Client: The target is a bacterial WXG100 family type VII secretion target, and the site is a helical surface where charged side chains surround alanines, a glycine and a leucine. How can a nanobody cover the nonpolar part while satisfying the polar groups beside it?

The target sequence is: MAKASVDPAELRHFARDLTRFNSDLEALMAGLQSRLKELERTWTDQEQKRFAQEFELTVKTLRRFLDSSAQHATFLAKKARHIEDYLQQR

The starting nanobody is: QWQLVESGGGLVQAGGSLRLSCTASGFTFSDDTNGWYRQTAGNEREWVAFILTDGRTVYADSVKGRFTISRDNAKNTVYLQMNSLKPEDTAVYYCATGGGGRKSGVSWGQGTPVTVSS

Predicted complex (target, then binder):
Amino acid sequence: MAKASVDPAELRHFARDLTRFNSDLEALMAGLQSRLKELERTWTDQEQKRFAQEFELTVKTLRRFLDSSAQHATFLAKKARHIEDYLQQR
Amino acid sequence: QWQLVESGGGLVQAGGSLRLSCTASGFTFSDDTNGWYRQTAGNEREWVAFILTDGRTVYADSVKGRFTISRDNAKNTVYLQMNSLKPEDTAVYYCATGGGGRKSGVSWGQGTPVTVSS
């Protein structure tokens, strides 16, 4: 089974979908962080402190996902290009 | 290389309006989430408004109902219409975009200053 069995257009479509997902996720994360800061102006008890700490860990996990996902999108686009170059040189 | 260019900032009295523009070159906005942050002296950049890749818009609570973000893909430009401006809106406004095919970094323009006098 060879690498050339995959359609490079399908790879590009998934890479683009992943890139769009990543871009939107980053913006929505920033929005939630901003809204939490506003909520914290009036929510200041011990439960707020625990929630904020756990939320920050979730944000860090999502940022690591975004870094990895961006690398995956780049990899997929490069793989598609290599397949296209191979097919054109025939 | 791609770049973002903001314009439309300036001095305006409270209650007034401004329209900010951000034009991209070297890439297309249609593949990215686009929007605006703002920054006051000594503070972190504050999220203001974004338009998502599917066209949905999201706003910070402090600007909802007063600011409107829109995008013109043919002109590769994002707009922020700012109405009913308050002194608290005084900041340097930065156009922001996610990178097409890039990892999670947010790309920024140089910023356009907005001053709202009381």

Consultant: We can compare variants with the baseline, the best design so far. All structures and outcomes are computed rather than measured, with each effect reflecting how two predicted interfaces compare. Numbering is sequential along each chain, not by an antibody scheme.

Client: Mutations are always in the binder, so let's label target residues as such. Take p.Ser30Glu/p.Thr53Leu. Ser30 grazes target Arg20, while Thr53 in CDR2 rests against target Arg20 and Asp24 and hydrogen-bonds to the latter.

Consultant: The pair is predicted to be harmful, and no reliable pose emerges. Leucine lacks threonine's hydroxyl, which may leave the target aspartate short of a partner, but the glutamate could contribute too.

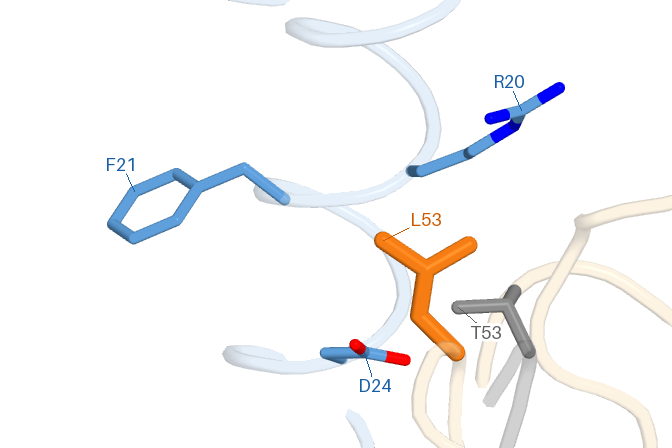
The p.Thr53Leu site with target Arg20, Phe21 and Asp24, showing the old side chain in gray, the new in orange and the target in blue. Dashes in these pictures mark polar contacts in a single prediction; a bond that most other predictions lack is treated as absent in the text.

Client: What about p.Thr33Gln/p.Gly99Arg? Thr33 in CDR1 hydrogen-bonds to target Ser23 and Asp24 and touches target Ala27. Gly99 in CDR3 has no consistent contact.

Consultant: Predicted binding is essentially unchanged, so the baseline stays. Gln33 keeps the backbone bond to target Ser23 but loses the bonds to target Asp24, and Arg99 finds no steady partner. That suggests Thr33's hydroxyl is replaceable, though added packing by binder Asp31 and Phe50 may compensate.

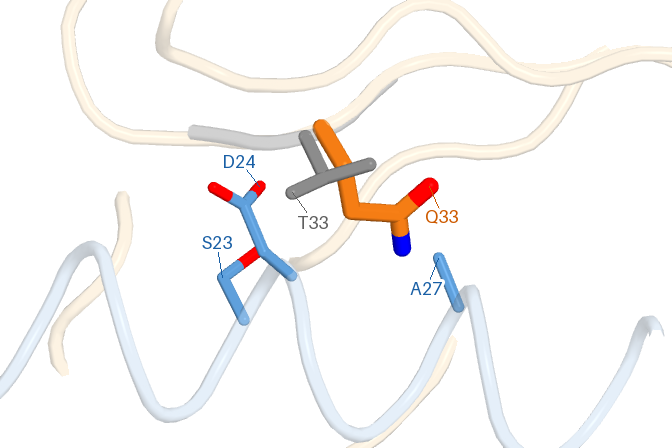
Mutation p.Thr33Gln beside target Ser23, Asp24 and Ala27.

Client: And p.Gly98Ala, where the CDR3 glycine only brushes target Ser23?

Consultant: Predicted binding is improved, and this becomes the baseline. Ala98 makes a backbone hydrogen bond to target Ser23 and sits against target Glu26 and Ala27, while binder Gly105 gains a backbone bond to that glutamate. The methyl probably fills a small gap and steadies the loop.

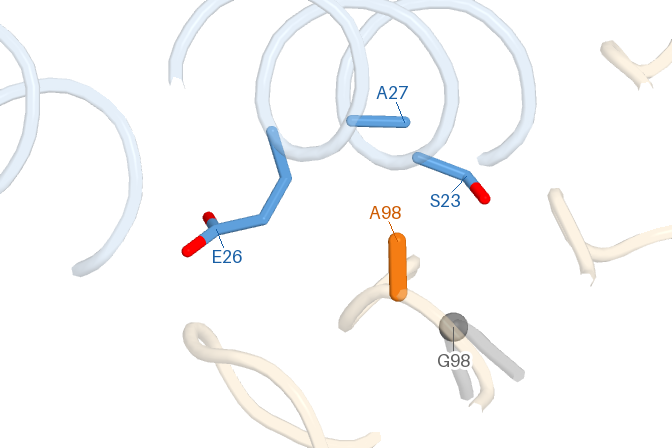
Mutation p.Gly98Ala with target Ser23, Glu26 and Ala27.

Client: Leu52 in CDR2 lies against target Asp24 and Leu28. How does p.Leu52Val fare?

Consultant: It is expected to be a much weaker binder, with no dependable pose. Valine is still hydrophobic, but shorter and branched nearer the backbone, so it may fail to reach the target leucine.

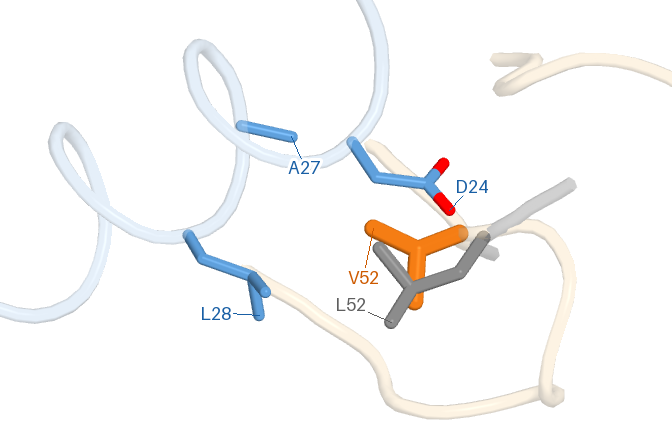
Mutation p.Leu52Val near target Asp24, Ala27 and Leu28.

Client: What of p.Thr53Tyr, at the threonine that meets target Arg20 and bonds to target Asp24?

Consultant: That is far inferior by the score, and its placement is uncertain. Tyrosine carries its hydroxyl at the end of a large ring, presumably too far out to replace threonine's bond.

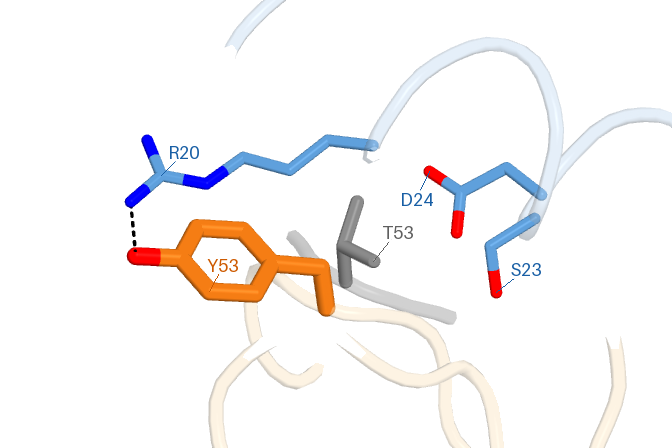
Mutation p.Thr53Tyr alongside target Arg20, Ser23 and Asp24.

Client: Then p.Thr33Phe, replacing the threonine that contacts target Ser23, Asp24 and Ala27?

Consultant: Predicted binding is sharply reduced, without a trustworthy pose. Since glutamine appears tolerated here, the likely trouble is a rigid ring that cannot bend away from the helix.

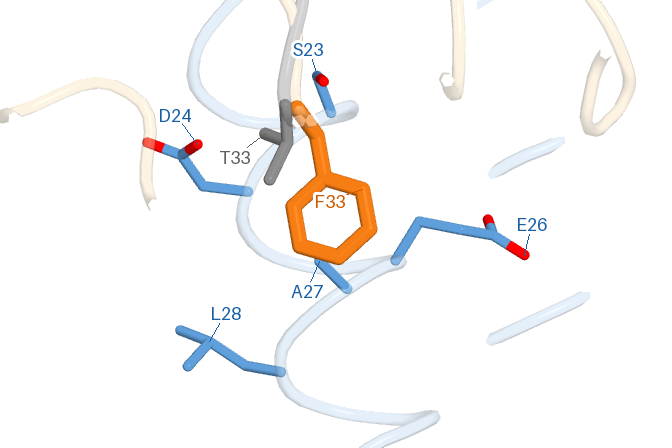
Mutation p.Thr33Phe overlaid on the earlier pose, near target Ser23, Asp24 and Ala27.

Client: Suppose the same contacts are altered in p.Thr33Phe/p.Val58Thr. Val58 in CDR2 scarcely reaches target Leu28.

Consultant: The combination is predicted to be very harmful, and again cannot be placed reliably. Phenylalanine alone is enough for such a loss, so this round says little about Thr58.

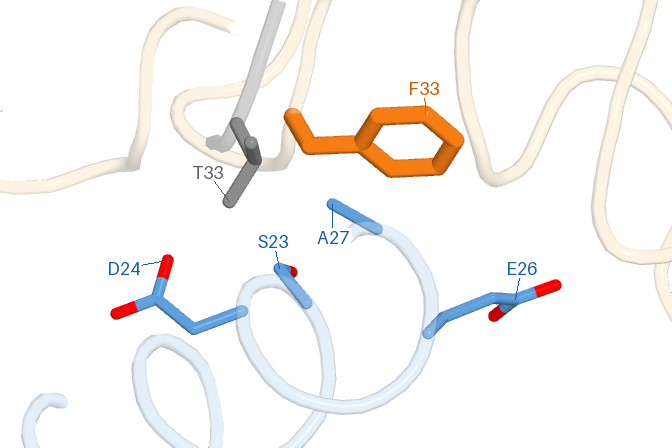
Mutation p.Thr33Phe facing target Ser23, Asp24, Glu26 and Ala27.

Client: And p.Thr33Ala/p.Val58Leu, changing that same hydrogen-bonding threonine and marginal valine?

Consultant: Predicted binding is greatly improved, and both mutations join the baseline. Ala33 keeps only the backbone bond to target Ser23, while Leu58 now nestles against target Leu28. A small residue may let CDR1 sit comfortably as the longer one extends hydrophobic contact, but neither can be credited alone.

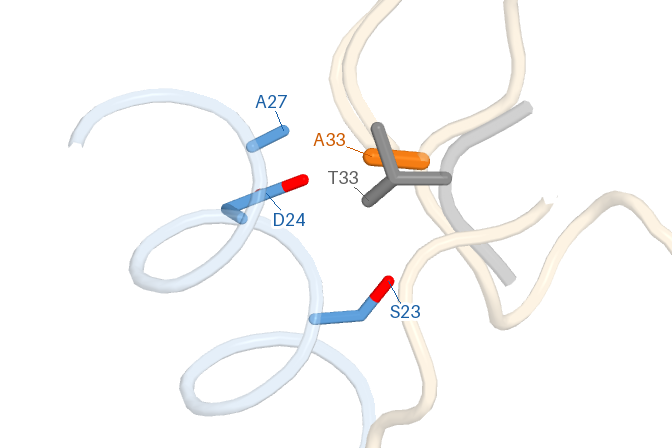
Mutation p.Thr33Ala with target Ser23, Asp24 and Ala27.

Client: Consider p.Asp31Ile/p.Leu52Pro. Asp31 in CDR1 forms salt bridges with target Arg16 and Arg20, and Leu52 covers target Asp24 and Leu28.

Consultant: By the score it is far inferior, and no pose is convincing. Isoleucine removes the charge that suits the arginines, while proline shortens the side chain and restricts the backbone. Either could be responsible.

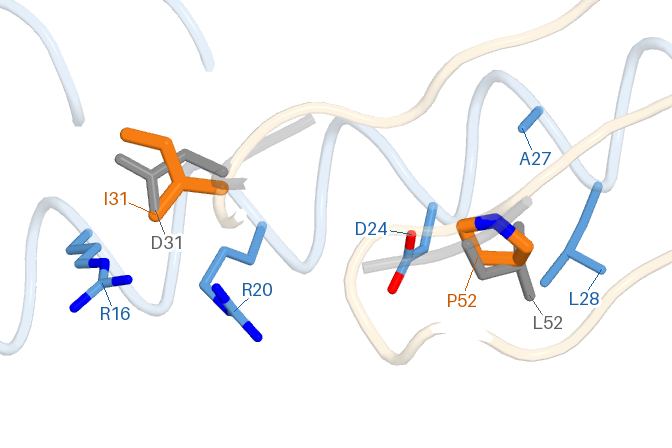
Mutations p.Asp31Ile/p.Leu52Pro overlaid on the earlier pose, near target Arg16, Arg20, Asp24 and Leu28.

Client: Ala33 meets target Ser23 through its backbone. What happens with p.Ala33Tyr?

Consultant: A much weaker binder is expected, with no settled pose. As with phenylalanine, there seems to be too little room for a ring.

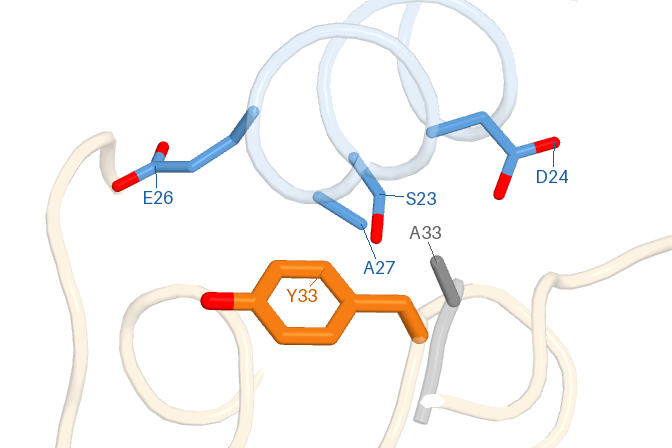
Mutation p.Ala33Tyr beside target Ser23, Asp24, Glu26 and Ala27.

Client: How about p.Ser30Thr/p.Thr53Leu? Both old residues now make backbone bonds to target Arg20, and Thr53 still bonds to target Asp24.

Consultant: Predicted binding is reduced. Thr30 retains its bond, but Leu53 loses the side-chain bond to target Asp24 and the backbone bond to target Arg20. Binder Asp54 also approaches the like-charged target Asp24, and Leu58 leaves target Leu28. The contacts point toward position 53, without isolating it.

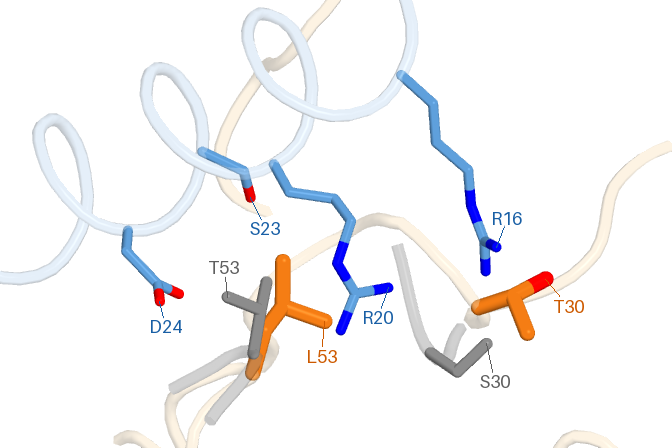
Mutations p.Ser30Thr/p.Thr53Leu with target Arg16, Arg20, Ser23 and Asp24.

Client: Next is p.Ala33Phe/p.Gly100Leu. Ala33 has its backbone bond to target Ser23, and Gly100 in CDR3 skims target Thr19, Asn22, Ser23 and Ala70.

Consultant: This is predicted to be very harmful. Phe33 presses against target Ser23, Glu26 and Ala27, and Leu100 has no stable contact. Meanwhile Leu52 and Leu58 both lose target Leu28, and Ala98 loses its backbone bond. The ring may gain its own contacts by levering other residues out of place.

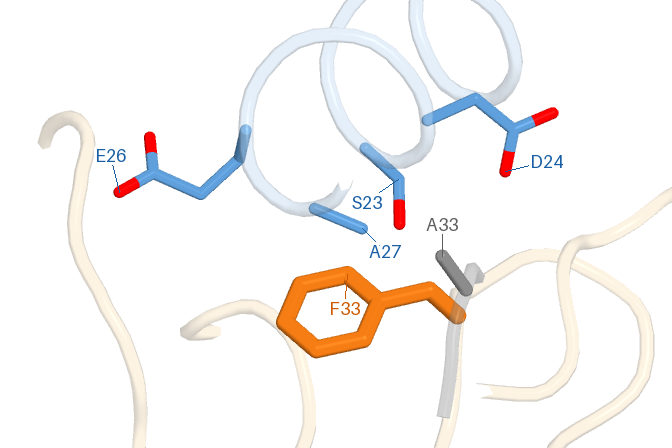
Mutation p.Ala33Phe near target Ser23, Asp24, Glu26 and Ala27.

Client: And p.Leu52Asn/p.Gly101Tyr? Leu52 touches target Asp24 and Leu28, while the backbone of Gly101 in CDR3 bonds to target Thr74.

Consultant: Predicted binding is greatly reduced, and the pose is unresolved. A polar amide is probably a poor partner for the target leucine, although tyrosine might also disturb CDR3.

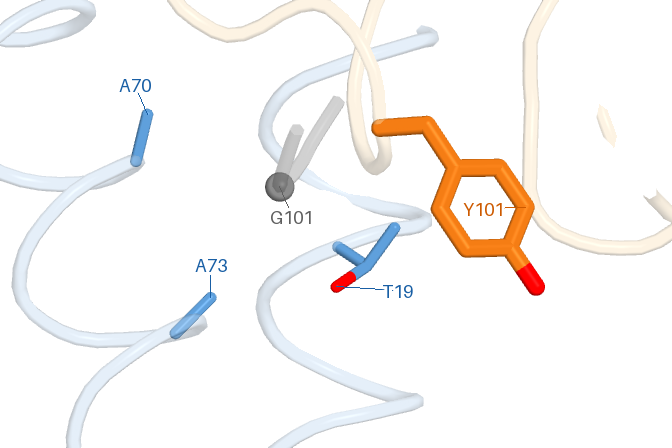
Mutation p.Gly101Tyr overlaid on the earlier pose, near target Thr19, Ala70 and Ala73.

Client: What does p.Ala33Ser/p.Thr53Ser do? Ala33 bonds to target Ser23, and Thr53 to target Arg20 and Asp24.

Consultant: It is inferior by the score. Both serines hydrogen-bond to target Asp24, but position 53 loses its packing there and its backbone bond to target Arg20, and Leu52 slips off target Leu28. Threonine's methyl may matter alongside its hydroxyl, though Ser33 could share the blame.

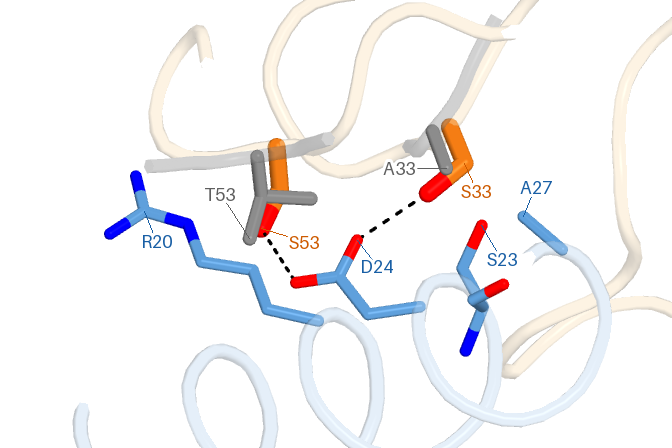
Mutations p.Ala33Ser/p.Thr53Ser beside target Arg20, Ser23, Asp24 and Ala27.

Client: Take p.Leu52Arg/p.Gly105Asp. Leu52 spans target Asp24 and Leu28, and Gly105 in CDR3 has a backbone bond to target Glu26.

Consultant: The variant is expected to be a far weaker binder. Arg52 touches target Asp24 without a salt bridge and gives up target Leu28. Asp105 loses the backbone bond and puts negative charge beside target Glu26, while binder Ser104 loses its packing against target Leu66 and Asp67. Lost packing and repulsion plausibly both contribute.

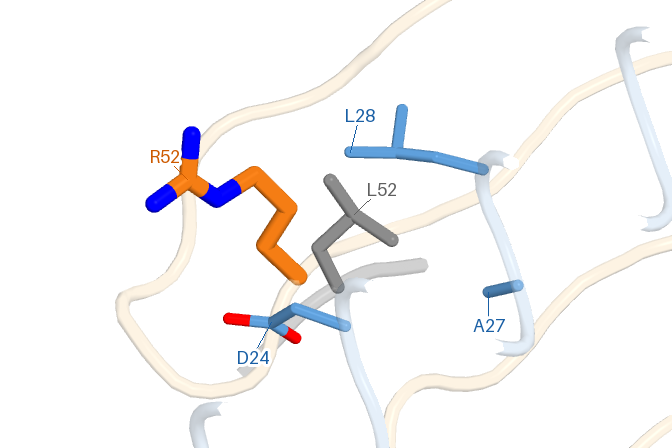
Mutation p.Leu52Arg with target Asp24, Ala27 and Leu28.

Client: What about p.Asp32Tyr/p.Val106Ile? Asp32 in CDR1 lightly touches target Thr19 and Ser23, and Val106 in CDR3 grazes target Glu26.

Consultant: The pair is predicted to be helpful and is carried forward. Tyr32 lies against target Thr19 and Ser23, Ile106 remains peripheral, and Ser104 loses its packing against target Asp67. The ring's broader surface is the likelier cause, though the mutations are not separated.

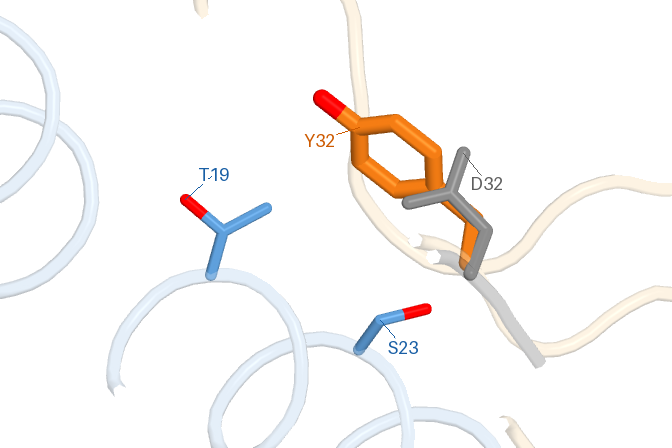
Mutation p.Asp32Tyr next to target Thr19 and Ser23.

Client: In this baseline Gly101 has no persistent contact. How does p.Gly101Asp compare?

Consultant: It is predicted to be harmless but offers no clear gain, so glycine stays. Asp101 has no steady partner either, though binder Arg102 now touches target Thr74. The charge probably faces solvent.

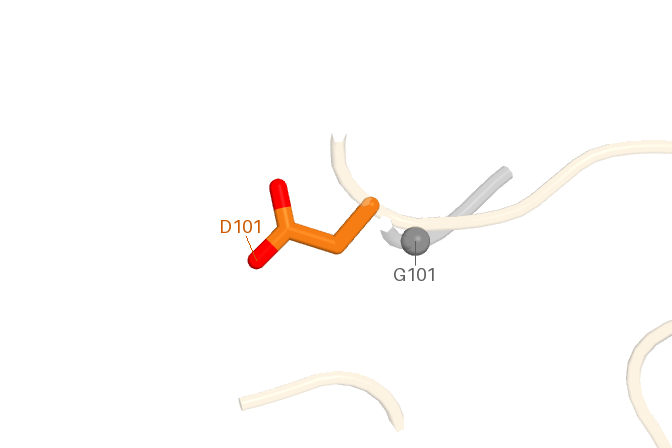
Mutation p.Gly101Asp, with no target residue close enough to draw.

Client: And p.Asn34Met, at a CDR1 position also lacking a steady target contact?

Consultant: That is superior by the score and enters the baseline. Met34 makes no lasting contact itself. Elsewhere, Asp31 gains packing against target Arg20, while Asp54 nears the like charge of target Asp24. These contacts do not clearly explain the gain.

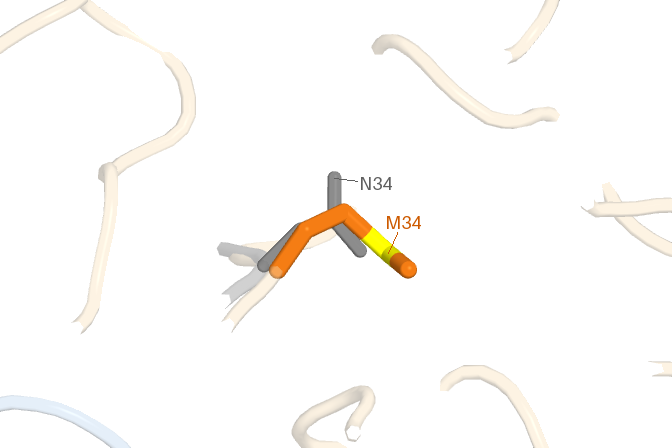
Mutation p.Asn34Met, with no target residue near enough to show.

Client: Then p.Ala98Gly/p.Gly101Leu? Ala98 bonds to target Ser23 and rests against it and target Glu26, while Gly101 has no regular partner.

Consultant: Predicted binding is reduced. Gly98 hardly reaches those residues, Leu101 adds no steady contact, Gly105 loses its bond to target Glu26, and Ser104 leaves target Leu66. This mirrors the earlier gain from alanine alone, suggesting that its methyl helps organize CDR3.

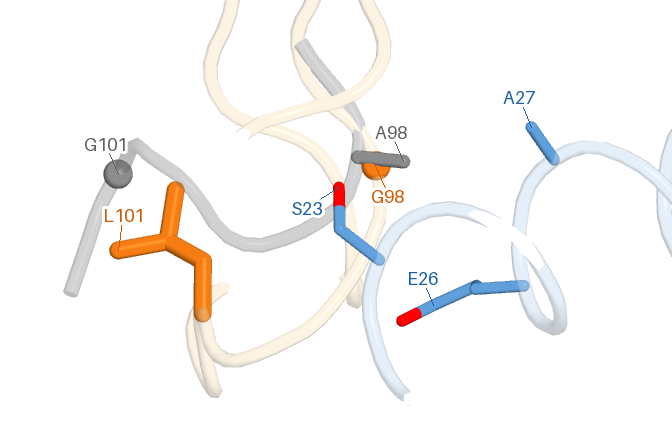
Mutations p.Ala98Gly/p.Gly101Leu with target Ser23, Glu26 and Ala27.

Client: Which design comes out best overall?

Consultant: The one carrying p.Asp32Tyr/p.Thr33Ala/p.Asn34Met/p.Val58Leu/p.Gly98Ala/p.Val106Ile. It is expected to be a much stronger binder than the start, and its interface is modelled with confidence.

Its sequence is: QWQLVESGGGLVQAGGSLRLSCTASGFTFSDYAMGWYRQTAGNEREWVAFILTDGRTLYADSVKGRFTISRDNAKNTVYLQMNSLKPEDTAVYYCATAGGGRKSGISWGQGTPVTVSS

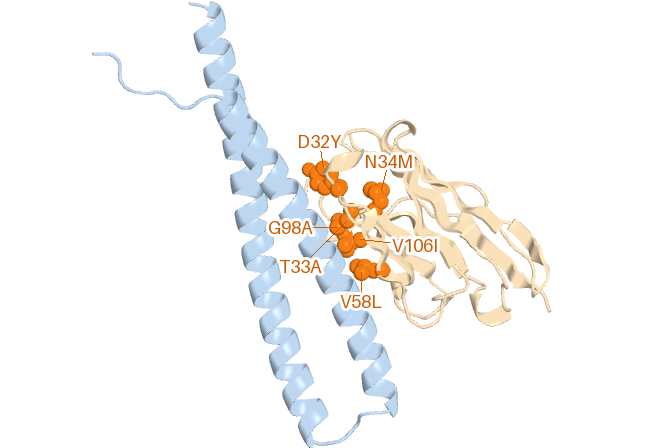
The whole final complex, with the target pale blue, the binder pale orange and side chains that differ from the start as orange spheres.

Client: So what does this target want from a binder?

Consultant: The predictions favor a close fit to the helix, with alanines at binder positions 33 and 98 bonding through their backbones to target Ser23. Beside them, they favor hydrophobic reach, with Leu52 and Leu58 against target Leu28. Rings sit further out: Tyr32 on target Thr19, Phe50 on target Ala27, and Trp47 on target Gly31 and Ser34, though the latter two rings are never varied.

Among the polar contacts, Thr53 offers both a hydroxyl and compact packing to target Asp24. Binder Asp31 and Glu44 pair with target Arg20 and Lys37, Ser104 bonds to target Asp67, and the Gly105 backbone meets target Glu26. Met34 is favored for reasons that remain unclear.

The predictions argue most directly against aromatic rings at 33, tyrosine at 53, a shorter side chain at 52 and glycine at 98. Paired mutations also caution against polar residues or proline at 52, leucine or serine at 53, losing the charge at 31, and placing an acid beside target Glu26.